Design review of a nanobody against an Anaerovibrio slackiae protein

The target is the nucleotidyltransferase domain-containing protein of Anaerovibrio slackiae.

Target sequence: MPDYRSIMDKYIYKLQEIYGSKMKAVILYGSYARGDYTAESDIDIMLLVDMPDKEISKLFAKTSDMTYDFNFDNHIDISLIVKDINQFYKWVMVHPFYQNVQKEGVVLYGAA

Starting nanobody, numbered sequentially rather than by an antibody scheme: EVQLVESGGGLVQAGGSLRLSCVASGITISLNNMAWYRQPPGNERDWVATIFKQLTLYADSVKGRFTVSRDNAKNTLYLQMNSLEPEDTATYYCWDLRRDIWGQGTLVTVSS

Folding the sequences together gives this model.
């Protein structure tokens, strides 16, 4: 795959337009983070935001519509999960999926 | 055998400061996936701060008051706690996510 990092930077910018200063981290996980992806693999992304789940839910349609259009326009398959950073770290000690994201994840974006 | 040992806890008046240390022994480790949690008396462990690769992430309740840092040469994780409040009273633990290892904890008591 030619430079997926350049495509990811554009996607991150689109996420910043939606979430603004609440956006704390974008983490690549799954086969792309491990380096064992195929042409059929999704690009698995977790966005950690500093907002409660109810506020994330209000933005779900906008985020999903943007992601769908971005995938179509760029011929890729980003699979996004948006999670409250406080809930992520509250549960990471007992949640196998969150543990895996923390262990194998590659940081694509981090707020200062 | 791998151990994490916290130190630096104690009794401090509200508004004061403490610096906690977490020393890793038994192996040379990268401190790229380390966290501080705290357990207030009679409550569950709460997330405080995380180092995830080059990122430092904080729970809202401590942001701006606490700073996490590390010294890889000494295998030591630090938590600088400023502007302490009685609500910060807890046993503070460091956690190595990759090995799922917790320290024994260090007690911080903040008096009003």
């Amino acid at each position: 795959m030619p430079d997926y990092r350049s495509i990811m930077d554009k996607y991150i910018y689109k996420l910043q337009e939606i979430y603004g200063s609440k956006m704390k981290a974008v983490i690549l996980y799954g086969s792309y983070a491990r380096g064992d992806y195929t042409a059929e693999s999704d690009i698995d992304i977790m966005l950690l935001v500093d907002m409660p789940d109810k506020e994330i839910s209000k933005l779900f349609a906008k985020t999903s519509d943007m992601t769908y259009d971005f995938n179509f326009d760029n011929h890729i398959d980003i699979s996004l999960i948006v999670k409250d950073i406080n809930q992520f770290y509250k549960w990471v000690m007992v949640h196998p999926f969150y543990q895996n994201v923390q262990k194998e994840g590659v940081v694509l974006y981090g707020a200062a | 055998e791998v151990q994490l040992v916290e130190s630096g806890g104690g009794l401090v008046q509200a508004g004061g400061s403490l610096r906690l240390s977490c020393v890793a022994s038994g192996i040379t480790i990268s401190l790229n996936n380390m966290a501080w949690y705290r357990q207030p008396p009679g409550n569950e462990r709460d997330w405080v701060a995380t180092i995830f690769k080059q990122l430092t992430l904080y729970a809202d309740s401590v942001k701006g008051r606490f700073t996490v840092s590390r010294d890889n040469a000494k295998n030591t994780l630090y938590l600088q706690m400023n502007s302490l409040e009685p609500e910060d009273t807890a046993t503070y633990y460091c956690w190595d996510l990759r090995r799922d290892i917790w320290g024994q904890g260090t007690l911080v008591t903040v008096s009003s």

All structures and binding outcomes here are computed predictions, and none comes from an experiment.

The first candidate makes the substitution L97K in CDR3, where the binder's Leu97 rests against target Val92, Gln102 and Lys103. L97K is predicted to weaken binding greatly, so the starting design remains the current lead. No reliable bound arrangement emerges for the variant. A likely reason is that lysine brings a positive charge into a partly nonpolar site next to the target's own Lys103.

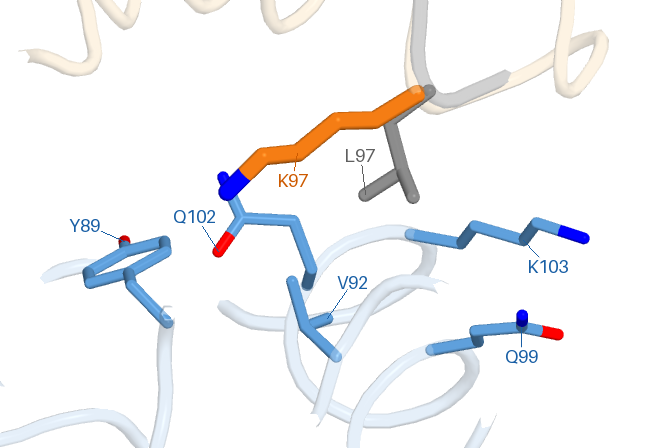
L97K laid onto the earlier design's pose, with the old side chain gray, the new one orange, and target Tyr89, Val92, Gln99, Gln102 and Lys103 blue. Throughout, dashed lines are the polar contacts of just the one model drawn; the text counts only contacts that most of the models share.

L55E replaces a CDR2 leucine that lies against target Val107 and Gly110. With L55E in place, predicted binding is weaker than for the current lead. Glu55 keeps only the Val107 contact, and the binder shifts, forming new hydrogen bonds but losing its packing against target Ile27. A carboxylate probably suits this nonpolar patch poorly.

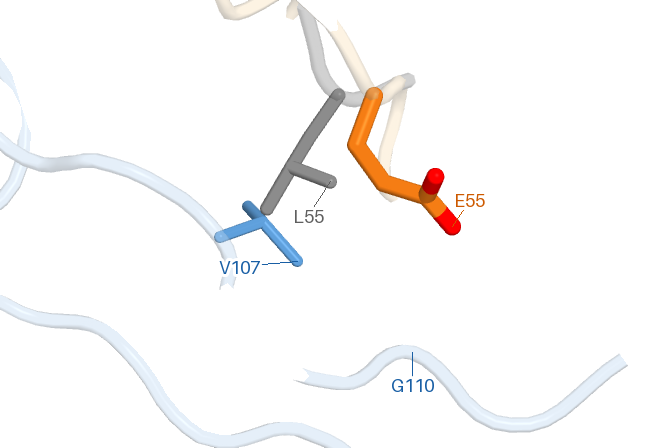
L55E beside target Val107 and Gly110, with the old binder laid onto the new pose.

R98N alters a CDR3 arginine that only grazes target Lys103. The binder bearing R98N is predicted to stick to the target better than the current lead, and takes its place. Asn98 is just as marginal a contact, so packing does not explain the gain. Removing a positive charge near Lys103 may relieve repulsion.

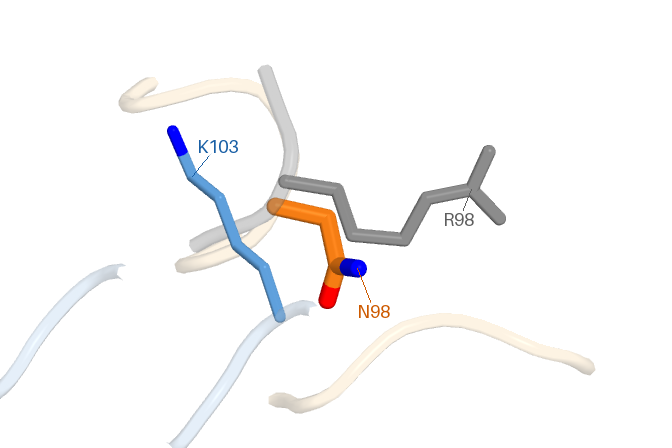
R98N next to target Lys103.

F52W enlarges the CDR2 phenylalanine that sits among target Ile27, Gln102, Gly105 and Val107. The substitution has essentially no effect on predicted binding and is not kept. Trp52 meets the same residues, and binder Asn33 gains a contact with Gln102. The site appears to have room for a larger ring without rewarding it.

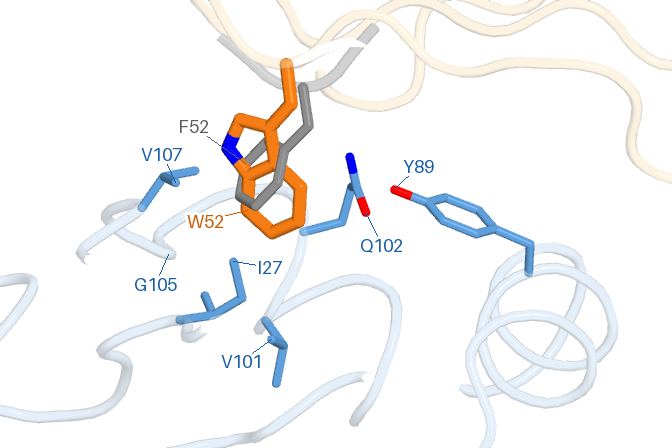
F52W among target Ile27, Tyr89, Val101, Gln102, Gly105 and Val107.

The next candidate combines T50I and L97M. In the current lead, Thr50 of CDR2 touches target Tyr89, while Leu97 touches target Val92 and Gln102. With both substitutions in place, computed binding is stronger, and both are carried forward with R98N. Ile50 stays on Tyr89, and Met97 now spans Tyr89 and Gln102. Binder Trp47 gains a hydrogen bond to target Asn86, and binder Lys63 one to the backbone of target Ala112, although binder Phe52 and Leu57 lose some packing. More nonpolar surface around the Tyr89 ring is a plausible cause, but neither substitution can be credited alone.

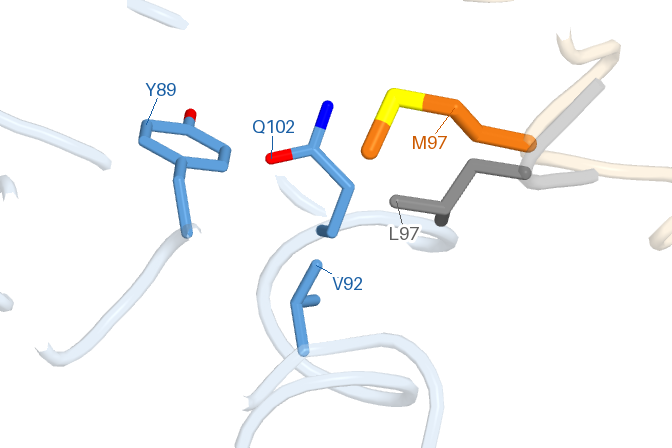
L97M with target Tyr89, Val92 and Gln102.

F52G removes the side chain of binder Phe52, which now contacts target Gln102 and Val107. The binder bearing F52G is expected to hold the target less well than the current lead. Gly52 makes no lasting contact, and a new salt bridge from binder Asp46 to target Lys90 apparently does not compensate. The loss of nonpolar cover over Val107 is the likely cost, perhaps along with a looser loop.

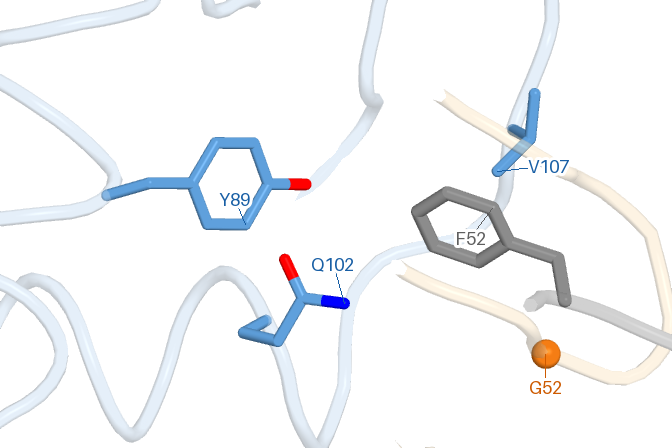
F52G with target Tyr89, Gln102 and Val107.

N33S and I50N come together. Asn33 of CDR1 hydrogen-bonds to the backbone of target Gln102, and binder Ile50 leans on target Tyr89. The pair weakens predicted binding. Ser33 still bonds to Gln102, and Asn50 both touches Tyr89 and hydrogen-bonds to it, but the bonds to target Asn86 and Ala112 disappear. A polar group at position 50 may not repay the cost of shedding its water, though the two effects cannot be separated.

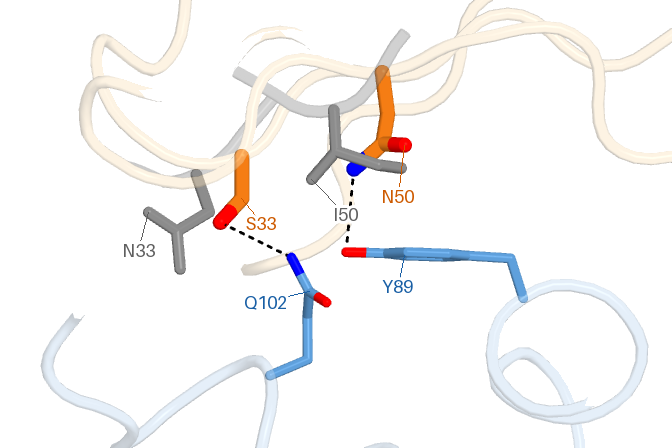
I50N and N33S with target Tyr89 and Gln102.

M97P puts proline in place of the CDR3 methionine that spans target Tyr89 and Gln102. With M97P in place, modelled binding is far weaker than for the current lead. Pro97 reaches only Gln102, while binder Asn98 settles against target Lys103. Proline probably lacks the reach to fill this site as leucine or methionine does, and may also distort the loop.

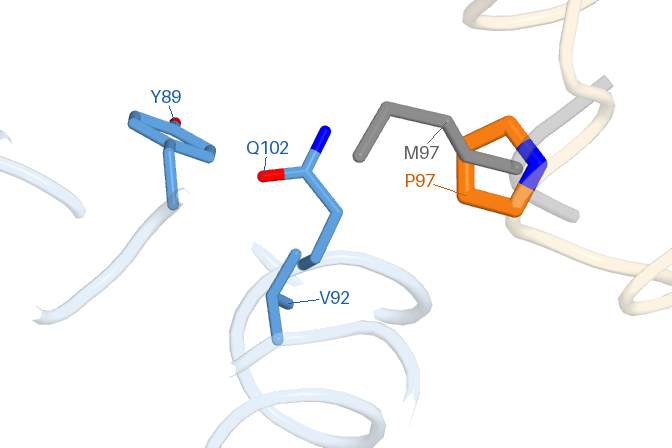
M97P with target Tyr89, Val92 and Gln102.

W95M exchanges the CDR3 tryptophan that covers target Val92 and Met93. The binder bearing W95M is predicted to stick about as well as the current lead, which stays unchanged. Met95 retains only Met93, while salt bridges form from binder Asp60 to target Lys24 and from binder Asp100 to target Lys103. These may offset the lost packing.

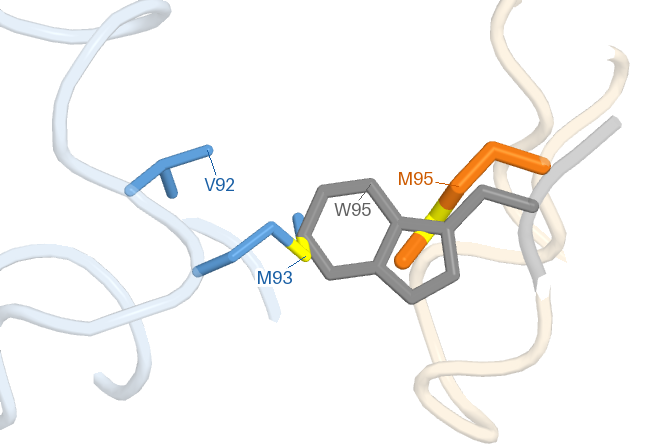
W95M with target Val92 and Met93.

I50F introduces an aromatic ring where binder Ile50 meets target Tyr89. I50F sharply weakens predicted binding. The variant cannot be placed on the target with confidence, so its contacts are unknown. The space beside Tyr89 may simply be too tight for phenylalanine.

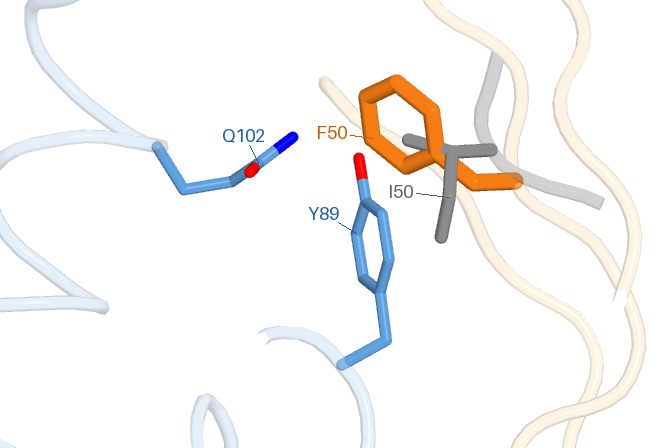
I50F with target Tyr89 and Gln102.

L55I moves the branch point of the binder side chain that rests on target Val107 and Gly110. With L55I in place, computed binding is about the same as for the current lead, and leucine stays. Ile55 touches only Gly110. Set beside L55E, this suggests that nonpolar character matters more here than exact shape.

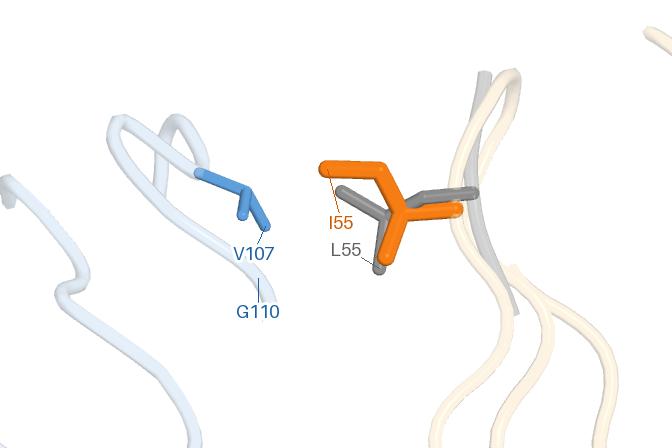
L55I with target Val107 and Gly110.

F52I swaps the binder ring lying on target Gln102 and Val107 for an aliphatic side chain. The binder bearing F52I is expected to hold the target about as well as the current lead and is not adopted. Ile52 keeps Val107, and binder Asp46 forms a salt bridge with target Lys90, while binder Asn33 loses its hydrogen bond and binder Met97 leaves target Tyr89. Since glycine gains the same salt bridge yet fares worse, nonpolar bulk against Val107 seems to be what counts.

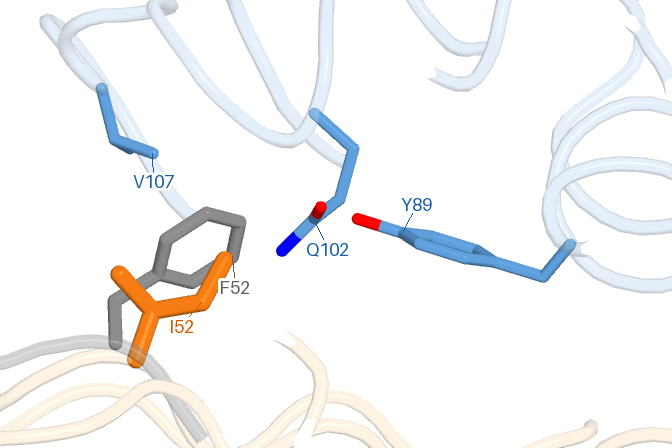
F52I with target Tyr89, Gln102 and Val107.

I50M replaces the binder's branched isoleucine on target Tyr89 with a longer, flexible chain. The substitution is predicted to weaken binding greatly. Met50 still touches Tyr89, but binder Met97 no longer does, and binder Trp47 loses target Ile85, despite some new contacts elsewhere. Together with I50F, this suggests that a long side chain at position 50 crowds its neighbours.

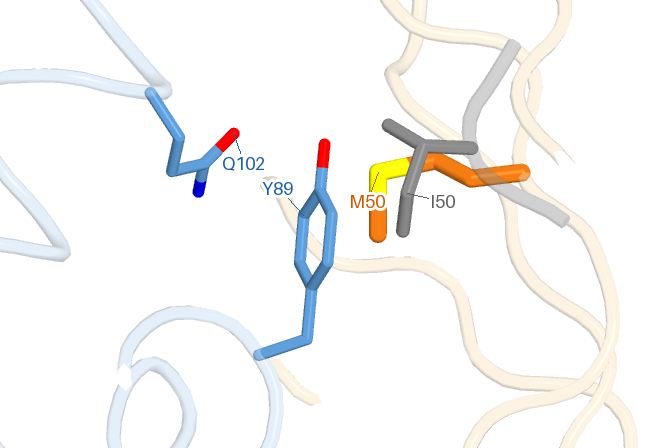
I50M with target Tyr89 and Gln102.

N33Y places a large ring where binder Asn33 hydrogen-bonds to the backbone of target Gln102. With N33Y in place, predicted binding is much weaker than for the current lead. Tyr33 presses against Gln102 without that bond, and the binder moves. Framework Tyr37 trades its backbone bond at target Tyr89 for one at Ile85 and leaves target Met93, while framework Trp47 bonds to target Asp50 instead of Asn86. The added bulk probably pushes the binder into a poorer fit.

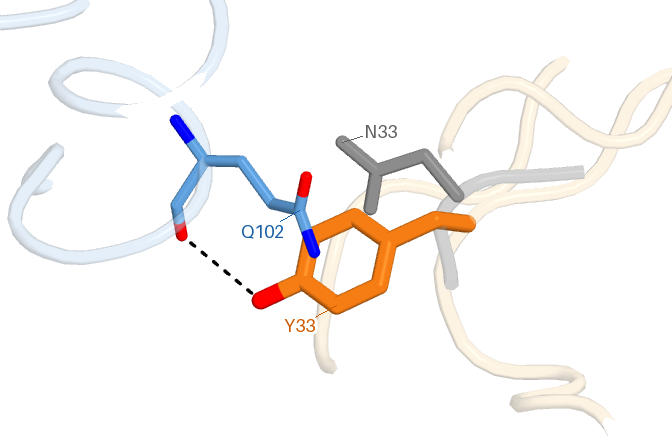
N33Y beside target Gln102, with the old binder laid onto the new pose.

K53G removes a CDR2 lysine that has no persistent contact with the target in the current lead. The binder bearing K53G is predicted to stick better and becomes the current lead. Gly53 makes no stable contact either, but neighbouring Phe52 regains target Ile27 and Gly105, and binder Trp47 adds packing against target Asn86. The benefit looks indirect: glycine may let the loop seat Phe52 more fully, and losing the charge may also help.

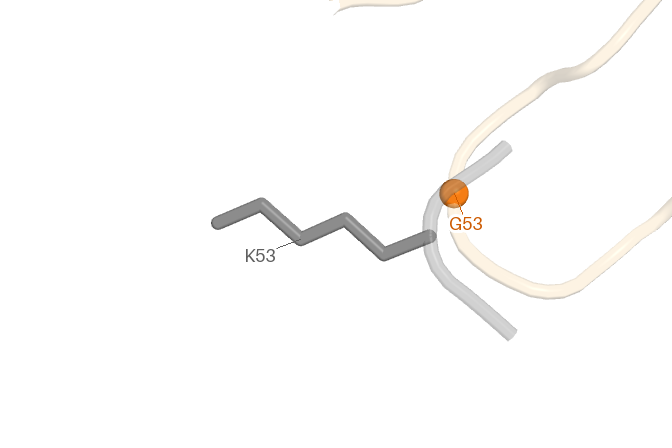
K53G, with no target residue close enough to be drawn.

F52Y and L55F are made together in CDR2. Phe52 sits among target Ile27, Gln102, Gly105 and Val107, and Leu55 lies on target Val107 and Gly110. The pair greatly weakens computed binding. Phe55 keeps the leucine's contacts and adds target Tyr109, but Tyr52 retains only Val107. Binder Asn33 also loses its backbone bond, and binder Leu57 parts from target Ile85. The lost contacts point toward position 52, although this candidate alone cannot assign the cause.

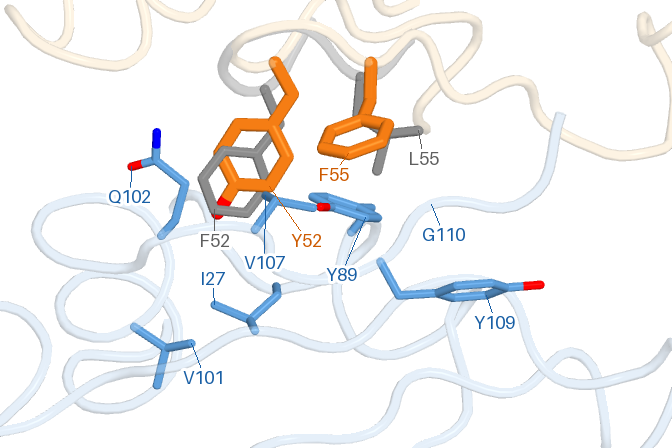
F52Y and L55F with target Ile27, Tyr89, Val101, Gln102, Val107, Tyr109 and Gly110.

Another candidate pairs L57E with W95L. Leu57 of CDR2 contacts target Ile85 and Tyr89, and Trp95 of CDR3 contacts target Val92 and Met93. With both in place, predicted binding is far weaker than for the current lead. No dependable model of the complex results. Burying a charge against Ile85 and Tyr89 is a plausible cause, given that position 95 tolerates methionine, but leucine there may contribute too.

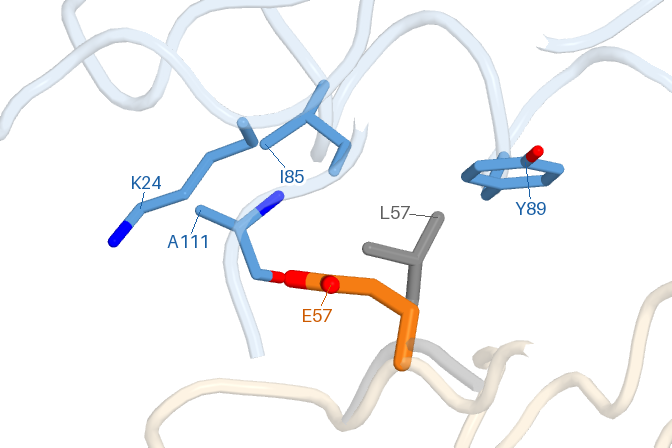
L57E laid onto the earlier design's pose, with target Lys24, Ile85, Tyr89 and Ala111.

F52Y on its own adds a hydroxyl to the binder ring lodged among target Ile27, Gln102, Gly105 and Val107. The binder bearing F52Y is predicted to stick far worse than the current lead. Tyr52 keeps Val107 and now touches and hydrogen-bonds to target Tyr89, but it leaves its other partners, and binder Asn33 loses its bond to the Gln102 backbone. Because the larger tryptophan is tolerated in an earlier lead, the hydroxyl is a likelier cause than bulk, perhaps drawing the ring out of place to find a polar partner. F52Y could therefore account for the result with L55F, whose own effect remains unknown.

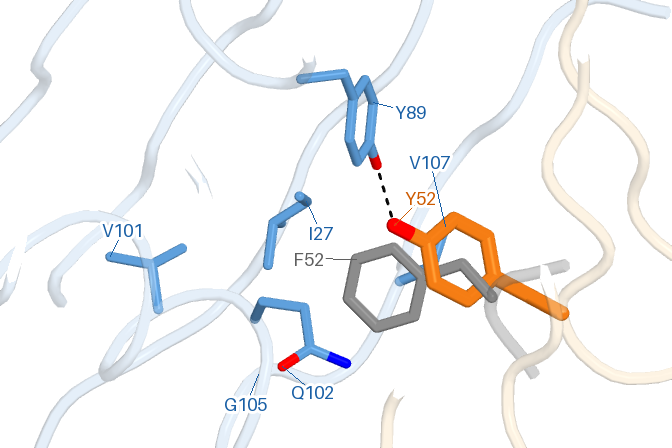
F52Y among target Ile27, Tyr89, Val101, Gln102, Gly105 and Val107.

The best design overall carries T50I, K53G, L97M and R98N. It is predicted to bind far better than the starting nanobody, and its interface is modelled with confidence.

Its sequence is: EVQLVESGGGLVQAGGSLRLSCVASGITISLNNMAWYRQPPGNERDWVAIIFGQLTLYADSVKGRFTVSRDNAKNTLYLQMNSLEPEDTATYYCWDMNRDIWGQGTLVTVSS

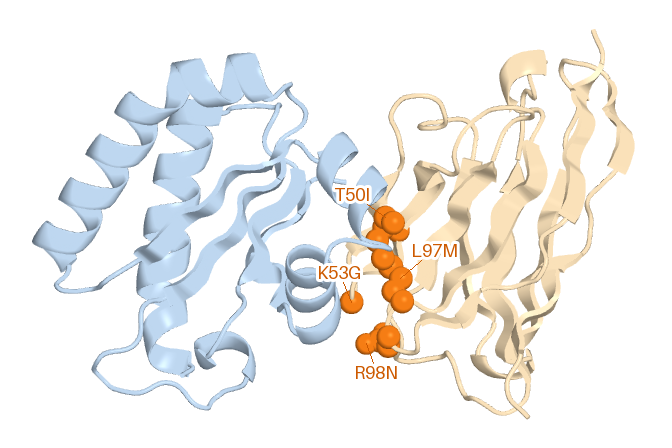
The whole final complex, with the target pale blue, the binder pale orange and the side chains that differ from the start shown as orange spheres.

The predictions favor a binder that surrounds target Tyr89 with well-fitted nonpolar side chains. Binder Tyr37, Trp47, Ile50, Leu57 and Met97 all meet that residue, while binder Tyr37, Trp95 and Trp102 cover target Met93. Position 50 does best with compact, branched isoleucine and much worse with phenylalanine or methionine. Position 97 suits methionine or leucine, but not lysine or proline. Position 95 accepts tryptophan or methionine, and position 57 is probably best kept nonpolar.

Around target Val107, the predictions favor phenylalanine at binder position 52, with tryptophan and isoleucine comparable where tried, and leucine or isoleucine at 55. They disfavor glycine and especially tyrosine at 52, and glutamate at 55. Position 33 appears to need a small polar residue such as asparagine that can bond to target Gln102, and tyrosine fits poorly there. The framework adds polar links, including binder Trp47 to target Asn86 and binder Glu44 to target Lys90, though no substitution tests these directly.

At the rim, the predictions prefer glycine at binder position 53 and asparagine at 98 to the original positively charged residues. Within the interface, they argue against charges on the nonpolar patches, extra bulk at positions 33 and 50, and new hydrogen bonds gained at the expense of existing packing.